Researcher: The site on this bacterial HNH endonuclease mixes acidic side chains with hydrophobic patches, spread over helices and loops. How does a nanobody cover the greasy parts without leaving the charges unpaired?

The target sequence is MTTNYTNTFIAVAPDCPVVVAEAPPVTATPTVAALQFELISEHPYEMTSDEILFAVHAIRNSISEAERAVGWERFFAKDQACLRASPLGKRYGWGTHHDADGRVALHGIGTPEYDRLAYRTDITHKAAMRSSRA

The starting nanobody is EVQLQASGGGLVQAGGSLRLSCAASGSIDTFISMAWYRQSPGKERELVAKSIVGFARYADSVKGRFTISNDAAKNTVDLQMNSLKPEDTAVYYCNAKRILRSGGQYVLEDVWGQGTQVTVSS

Modelled complex:
Amino acid sequence: MTTNYTNTFIAVAPDCPVVVAEAPPVTATPTVAALQFELISEHPYEMTSDEILFAVHAIRNSISEAERAVGWERFFAKDQACLRASPLGKRYGWGTHHDADGRVALHGIGTPEYDRLAYRTDITHKAAMRSSRA
Amino acid sequence: EVQLQASGGGLVQAGGSLRLSCAASGSIDTFISMAWYRQSPGKERELVAKSIVGFARYADSVKGRFTISNDAAKNTVDLQMNSLKPEDTAVYYCNAKRILRSGGQYVLEDVWGQGTQVTVSS
């Protein structure tokens, strides 16, 4: 299975509570959202969604480099939630742009780049999942 | 407090091989990325290879010739350079990034090693 998108902008959720993007909160151990934030914001357009999701999994479960190929197969043998389900877009105001190679960058609400991507007509548009049912 | 030390540079004939090592003063498992950059005289520093939690990326000019890898036993990130060309002559620098928790925020520690000279003669 894959979580990758190509040529797609995932806008923040319709019920995202912020009007300016903000970093996920700091905890004793980094959350999934905090690790996604650091990986993507430091490596814009360098990782696919699948690579980001697996990298977070590997960090949180201390998967060694030697075990990563098997770990990858095991991880994606189950359905994995895509970045539409991430708190980055649901709560913290981060859109994700997935380029032609499926590589991801973050763009925060309240910035010109977010607005430019949100109004592009030559790419697919999706929204992050709502935090609550309507 | 984390320090990086690059080593393994030297003079080599075209077509030869070298292995660079970047030793870290802390566990390499705590880094989210490690990278090798190079700088030739009169040029900007350029990315050679990067490992982002084990996912390798390479500059087009070195694909198929260079391999980045972690050596947990030595606590190093290595760059195996094969089929070396005179245009690979440069000072090579290693870089690492890790997430630190500081003052109620996550901050990114960005650490650079001192360079190691690689010279490839024709």

Modeller: We can compare each mutant with the template, meaning the best design so far. Every structure and binding outcome here is a computational prediction, not a measurement. Residues are numbered sequentially along each chain, without an antibody numbering scheme.

Researcher: In the binder's CDR3, Arg101 hydrogen-bonds to the backbone of target Thr27 and rests against Ala28. What does Arg101Phe do?

Modeller: Predicted affinity is essentially unchanged, so the template stays. The ring lies against target Val26, Thr27 and Ala28, but the hydrogen bond goes, as does one from binder Val53 to target Arg68. The added packing may roughly offset those losses.

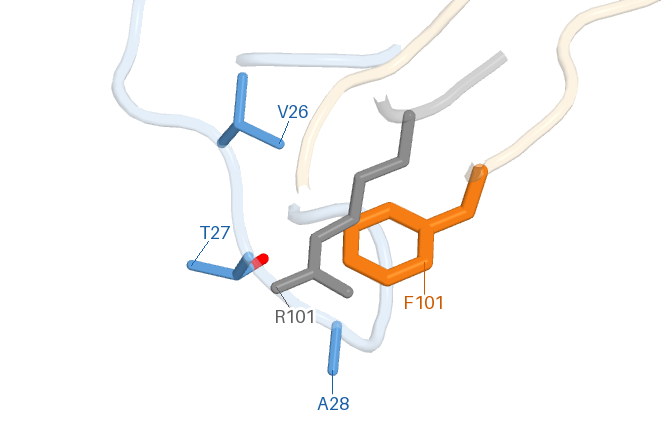
Arg101Phe beside target Val26, Thr27 and Ala28, with the old side chain gray, the new one orange and target residues blue, as in all the close-ups. Throughout, dashed lines are the polar contacts of just the one model drawn; a bond that most other predictions lack is treated as absent in the text.

Researcher: Ser33, in CDR1, only grazes target His43. How does Ser33Asn fare?

Modeller: It is inferior by the score. Asn33 packs against His43 and hydrogen-bonds to it, yet binder Arg101 and Tyr106 each lose a hydrogen bond to target Thr27, and binder Ile99 leaves target Glu38. A local gain seems to come at CDR3's expense.

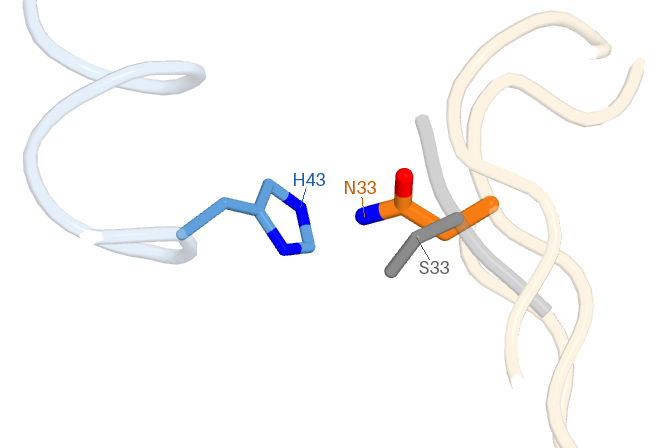
Ser33Asn with target His43.

Researcher: Ile52, in CDR2, sits against target His43, Glu46 and Met47. What about its isomer, Ile52Leu?

Modeller: That is predicted to diminish binding sharply. No reliable pose emerges, so there are no new contacts to read. Leucine has the same volume but branches farther from the backbone, which suggests that shape matters here.

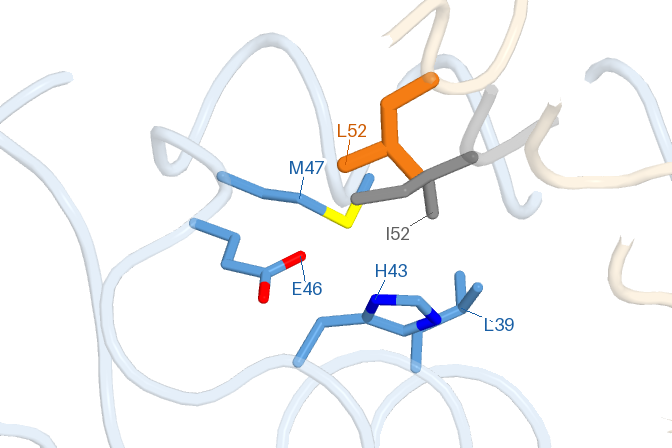
Ile52Leu among target Leu39, His43, Glu46 and Met47.

Researcher: And Ile52Ser, putting a small polar group against those same residues?

Modeller: This mutant is far less likely to bind, by the model, and has no convincing placement. Serine probably leaves target Met47 and His43 without their hydrophobic cover.

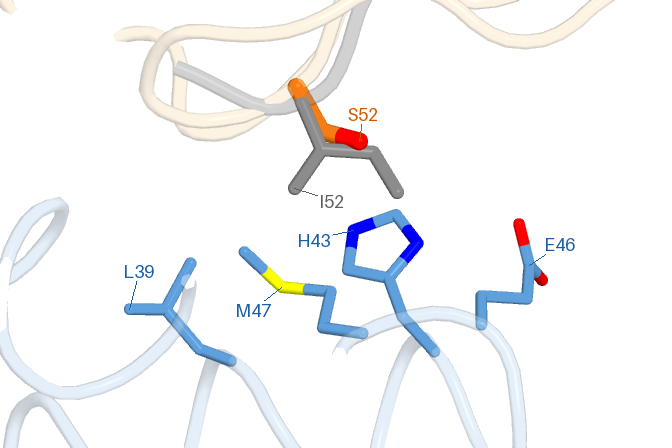
Ile52Ser overlaid on the template's pose, with target Leu39, His43, Glu46 and Met47.

Researcher: Ile52Gly removes that side chain altogether. What follows?

Modeller: Predicted affinity decreases steeply, again without a trustworthy pose. Glycine offers nothing to pack with and may also loosen CDR2.

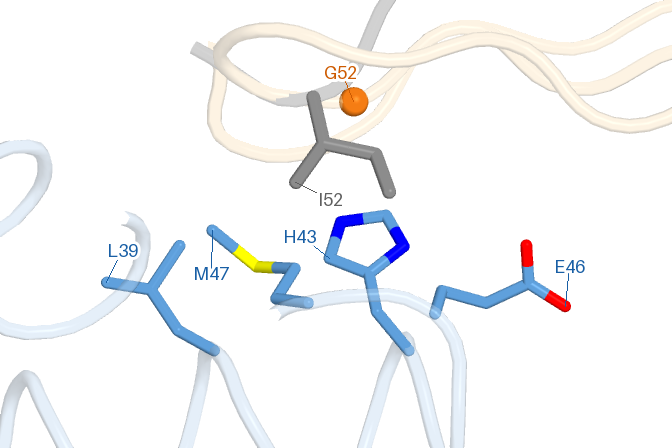
Ile52Gly with target Leu39, His43, Glu46 and Met47.

Researcher: Nearby, binder Lys50 lies against target His43 and Glu46, forming a salt bridge with the latter. What happens with Lys50Gln?

Modeller: The modelled interface deteriorates severely, and the nanobody finds no dependable position. Glutamine can donate hydrogen bonds, but it is shorter and neutral, so the charge on Glu46 presumably goes unanswered.

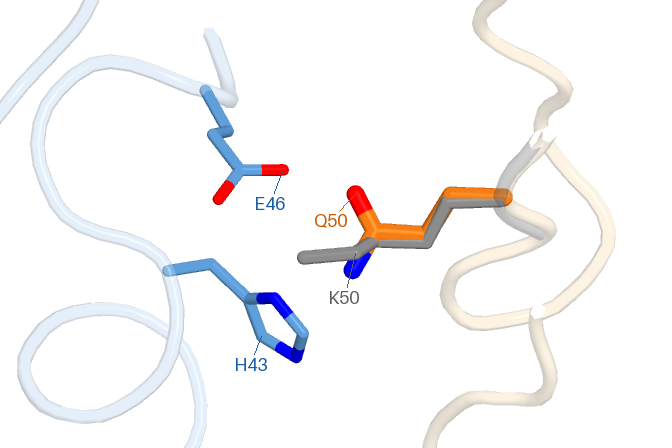
Lys50Gln overlaid on the template's pose, with target His43 and Glu46.

Researcher: Phe55, also in CDR2, nestles against target Glu51, Phe54 and Trp72. Phe55Tyr adds just a hydroxyl. What is the prediction?

Modeller: It is far inferior by the score, with no credible complex. I infer that the ring's tip is enclosed, where a hydroxyl would either clash or shed its water without finding a partner.

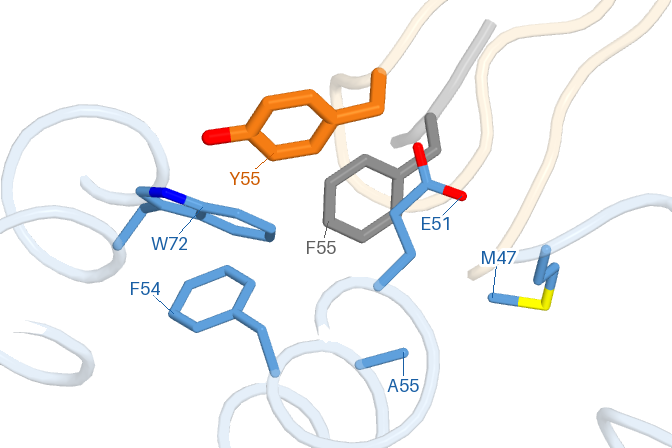
Phe55Tyr among target Met47, Glu51, Phe54, Ala55 and Trp72.

Researcher: Back at Ile52 and its contacts with target His43, Glu46 and Met47, what does Ile52Val give?

Modeller: Predicted affinity decreases, though less than with the other replacements. Valine holds a pose and still touches His43 and Met47, but not Glu46. Like isoleucine, it branches at the beta carbon, so this spot appears to favor that shape, filled out by isoleucine's extra carbon.

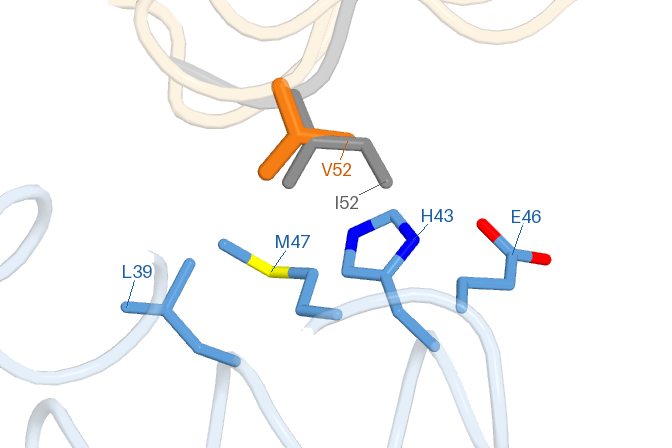
Ile52Val with target Leu39, His43, Glu46 and Met47.

Researcher: Ser33Thr adds a methyl to the serine that brushes target His43. How does it compare?

Modeller: The modelled interface improves, and this mutant becomes the template. Thr33 itself still hardly meets His43. Elsewhere, binder Ile32 gains target Ile59 and binder Leu108 gains target Glu38, while binder Ile52, Ile99 and Arg101 give up contacts. These exchanges don't clearly explain the result, though threonine may steady CDR1 without asparagine's longer reach.

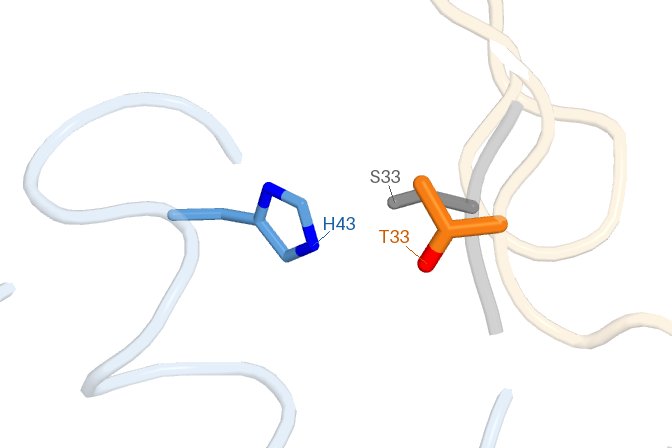
Ser33Thr with target His43.

Researcher: With Thr33 in place, consider Arg57Gln in CDR2. The arginine hydrogen-bonds to the backbone of target Glu46 and forms a salt bridge with Glu51, but also presses against the like-charged target Arg103.

Modeller: The mutation is predicted to diminish binding greatly. The pose shifts, and Gln57 keeps the backbone hydrogen bond and touches Glu46, but has no salt bridge. Pairing with Glu51 apparently outweighs any repulsion from Arg103.

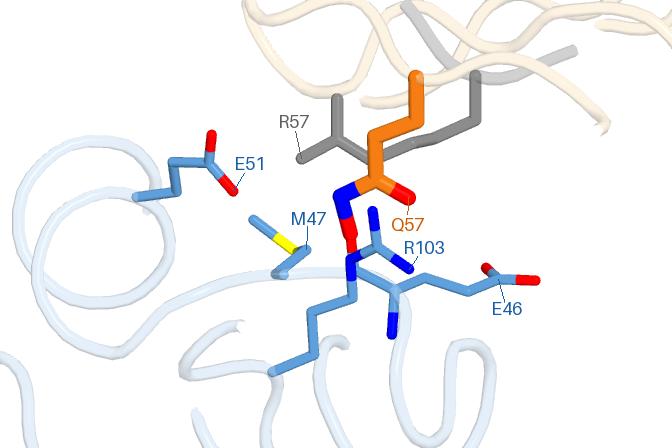
Arg57Gln with target Glu46, Met47, Glu51 and Arg103.

Researcher: Arg57Asp reverses the charge between target Glu51 and Arg103. Where does that lead?

Modeller: To a mutant much less likely to bind, by the model. Asp57 makes no lasting contact with the target, and the nanobody moves. CDR1 picks up target Glu65 and Arg68, while CDR2 loses contacts with His43 and Glu51. Aspartate is probably too short to reach Arg103 and is repelled by the nearby glutamates.

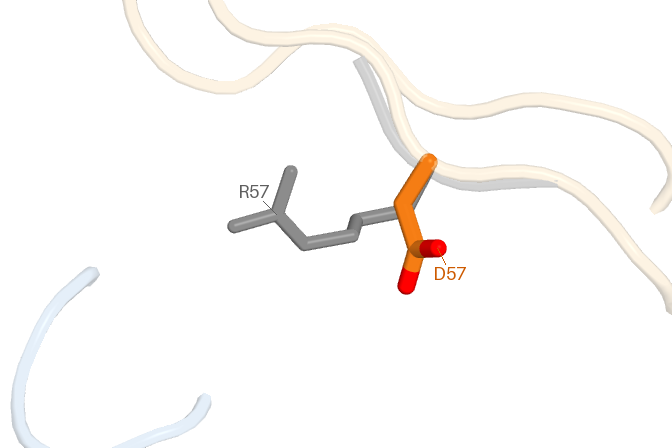
Arg57Asp with the earlier binder overlaid on the new pose, where no target residue is near enough to be drawn.

Researcher: In this template, Lys50 hydrogen-bonds to target His43 as well as pairing with Glu46. What about Lys50Asn?

Modeller: Predicted affinity decreases drastically, and the placement is unreliable. Asparagine is neutral like glutamine and shorter still, which again points to a need for charge and reach.

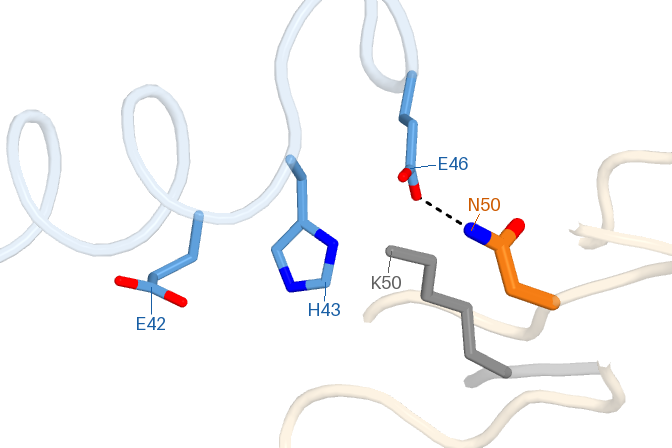
Lys50Asn with target Glu42, His43 and Glu46.

Researcher: Tyr106, in CDR3, now lies along target Ala28, Thr29 and Pro30. How does Tyr106Leu do?

Modeller: The modelled interface deteriorates. Leu106 touches Val26 and Pro30 but leaves Ala28 and Thr29, and a new hydrogen bond from binder Arg101 to the Ala28 backbone does not make up the difference. A broad, flat ring likely covers this target loop better.

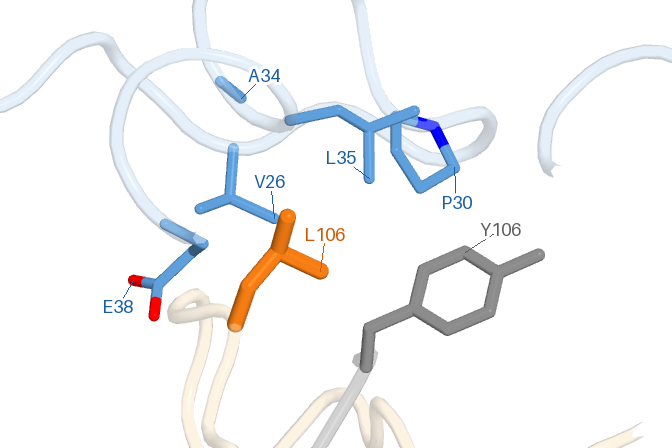
Tyr106Leu with the earlier binder overlaid on the new pose, showing target Val26, Pro30, Ala34, Leu35 and Glu38.

Researcher: Lys50Arg keeps a positive charge where the lysine meets target His43 and Glu46. What does the model say?

Modeller: It is inferior by the score, though by less than the neutral replacements. Arg50 retains both the hydrogen bond to His43 and the salt bridge with Glu46, so the contacts don't account for the drop. Charge seems to preserve the pose, while the bulkier guanidinium may fit less comfortably.

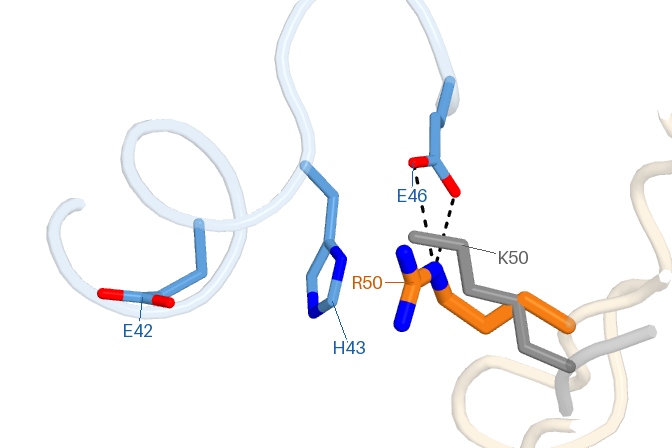
Lys50Arg with target Glu42, His43 and Glu46.

Researcher: Ile99, in CDR3, only skims target Pro30, Leu35 and Ile59. What comes of Ile99Val?

Modeller: It is predicted to diminish binding. Val99 keeps just a faint touch on Leu35. Binder Leu108 moves from target Glu38 to Glu42, and binder Tyr106 gains contacts with target Val26 and Thr27. Even a loosely held isoleucine may be filling useful hydrophobic space.

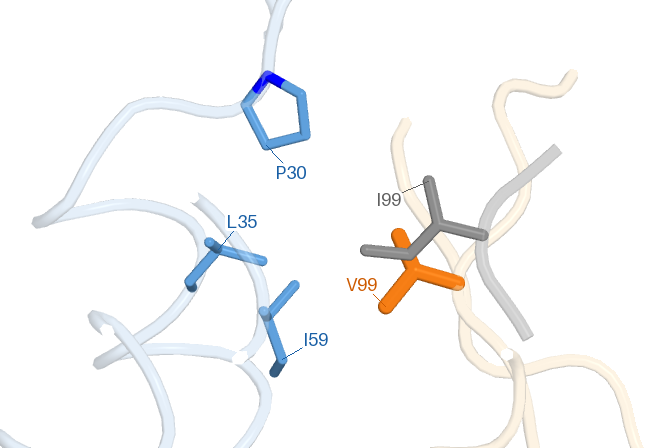
Ile99Val with target Pro30, Leu35 and Ile59.

Researcher: Phe55 still sits against target Glu51, Phe54 and Trp72. How does Phe55Tyr behave alongside Thr33?

Modeller: Here too it is far less likely to bind, by the model, and yields no secure pose. The same result in both backgrounds strengthens the inference that this pocket does not accommodate the hydroxyl.

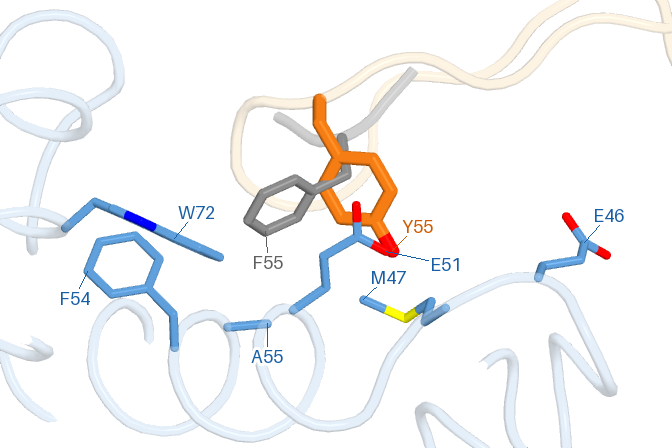
Phe55Tyr overlaid on the template's pose, with target Glu46, Met47, Glu51, Phe54, Ala55 and Trp72.

Researcher: Leu108, in CDR3, rests on target Glu38. What is the effect of Leu108Ile?

Modeller: Predicted affinity increases, and the mutation joins Thr33 in the template. Ile108 makes only light contact with Glu38, but binder Tyr106 gains packing against target Val26 and Ala34. The benefit may be indirect, with the beta-branched residue setting CDR3 in a shape that presents the tyrosine better.

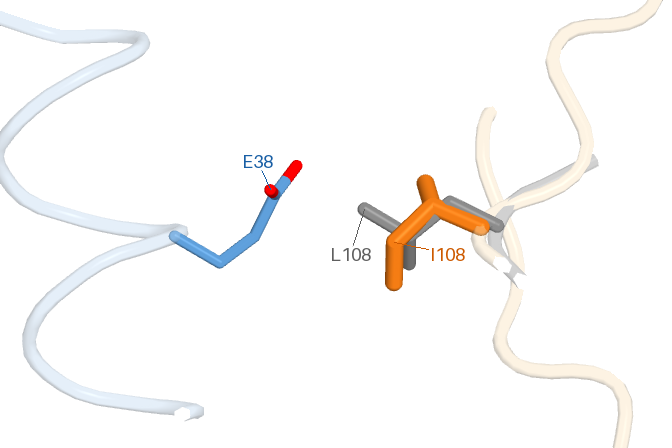
Leu108Ile with target Glu38.

Researcher: Gln105, in the same loop, leans on target Val26. What about Gln105Leu?

Modeller: It is predicted to boost binding and is carried forward. Leu105 covers both Val26 and Thr27, and neighboring binder Tyr106 also settles against Thr27. A nonpolar side chain plausibly suits the valine and the threonine's methyl better than an amide does.

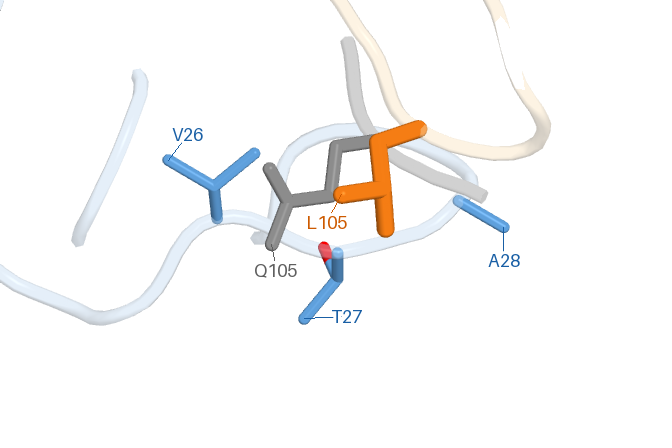
Gln105Leu with target Val26, Thr27 and Ala28.

Researcher: Which design comes out best overall?

Modeller: Ser33Thr+Gln105Leu+Leu108Ile. It is far superior to the starting nanobody by the score, and its interface is modelled with confidence.

Its sequence is EVQLQASGGGLVQAGGSLRLSCAASGSIDTFITMAWYRQSPGKERELVAKSIVGFARYADSVKGRFTISNDAAKNTVDLQMNSLKPEDTAVYYCNAKRILRSGGLYVIEDVWGQGTQVTVSS

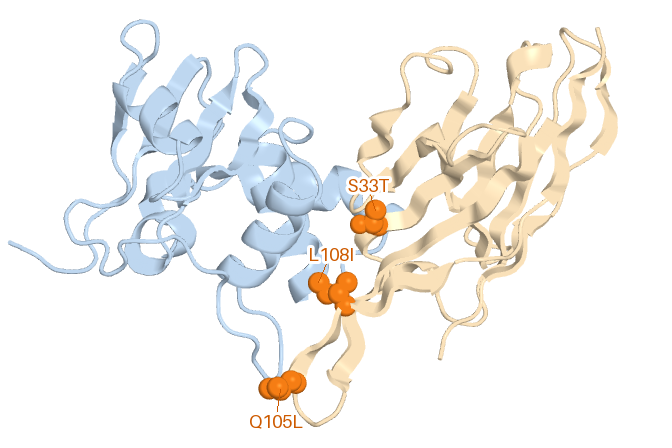
The whole final complex, with the target pale blue, the binder pale orange and the side chains that differ from the start as orange spheres.

Researcher: So what does this target want from a binder?

Modeller: The predictions favor a closely fitted CDR2. That means Lys50 paired with target Glu46, Arg57 paired with target Glu51, Ile52 against target His43 and Met47, and Phe55 against target Phe54 and Trp72. Binder Val53, Asn70 and Lys97 also meet target Ile59, Glu65 and Glu42 respectively, though no mutant tests them.

In CDR3 they favor hydrophobic cover for the target loop from Val26 to Pro30, supplied by Leu105, aromatic Tyr106 and Ile99. They also prefer beta-branched side chains at two lightly touching binder positions, Thr33 and Ile108.

They argue against removing the positive charge at binder position 50 or 57, enlarging Lys50 to arginine, reshaping or shrinking Ile52, adding a hydroxyl to Phe55, trimming Ile99 or Tyr106, and placing asparagine at 33. Against this target, a new hydrogen bond or a conservative substitution is favored only if the surrounding fit survives it.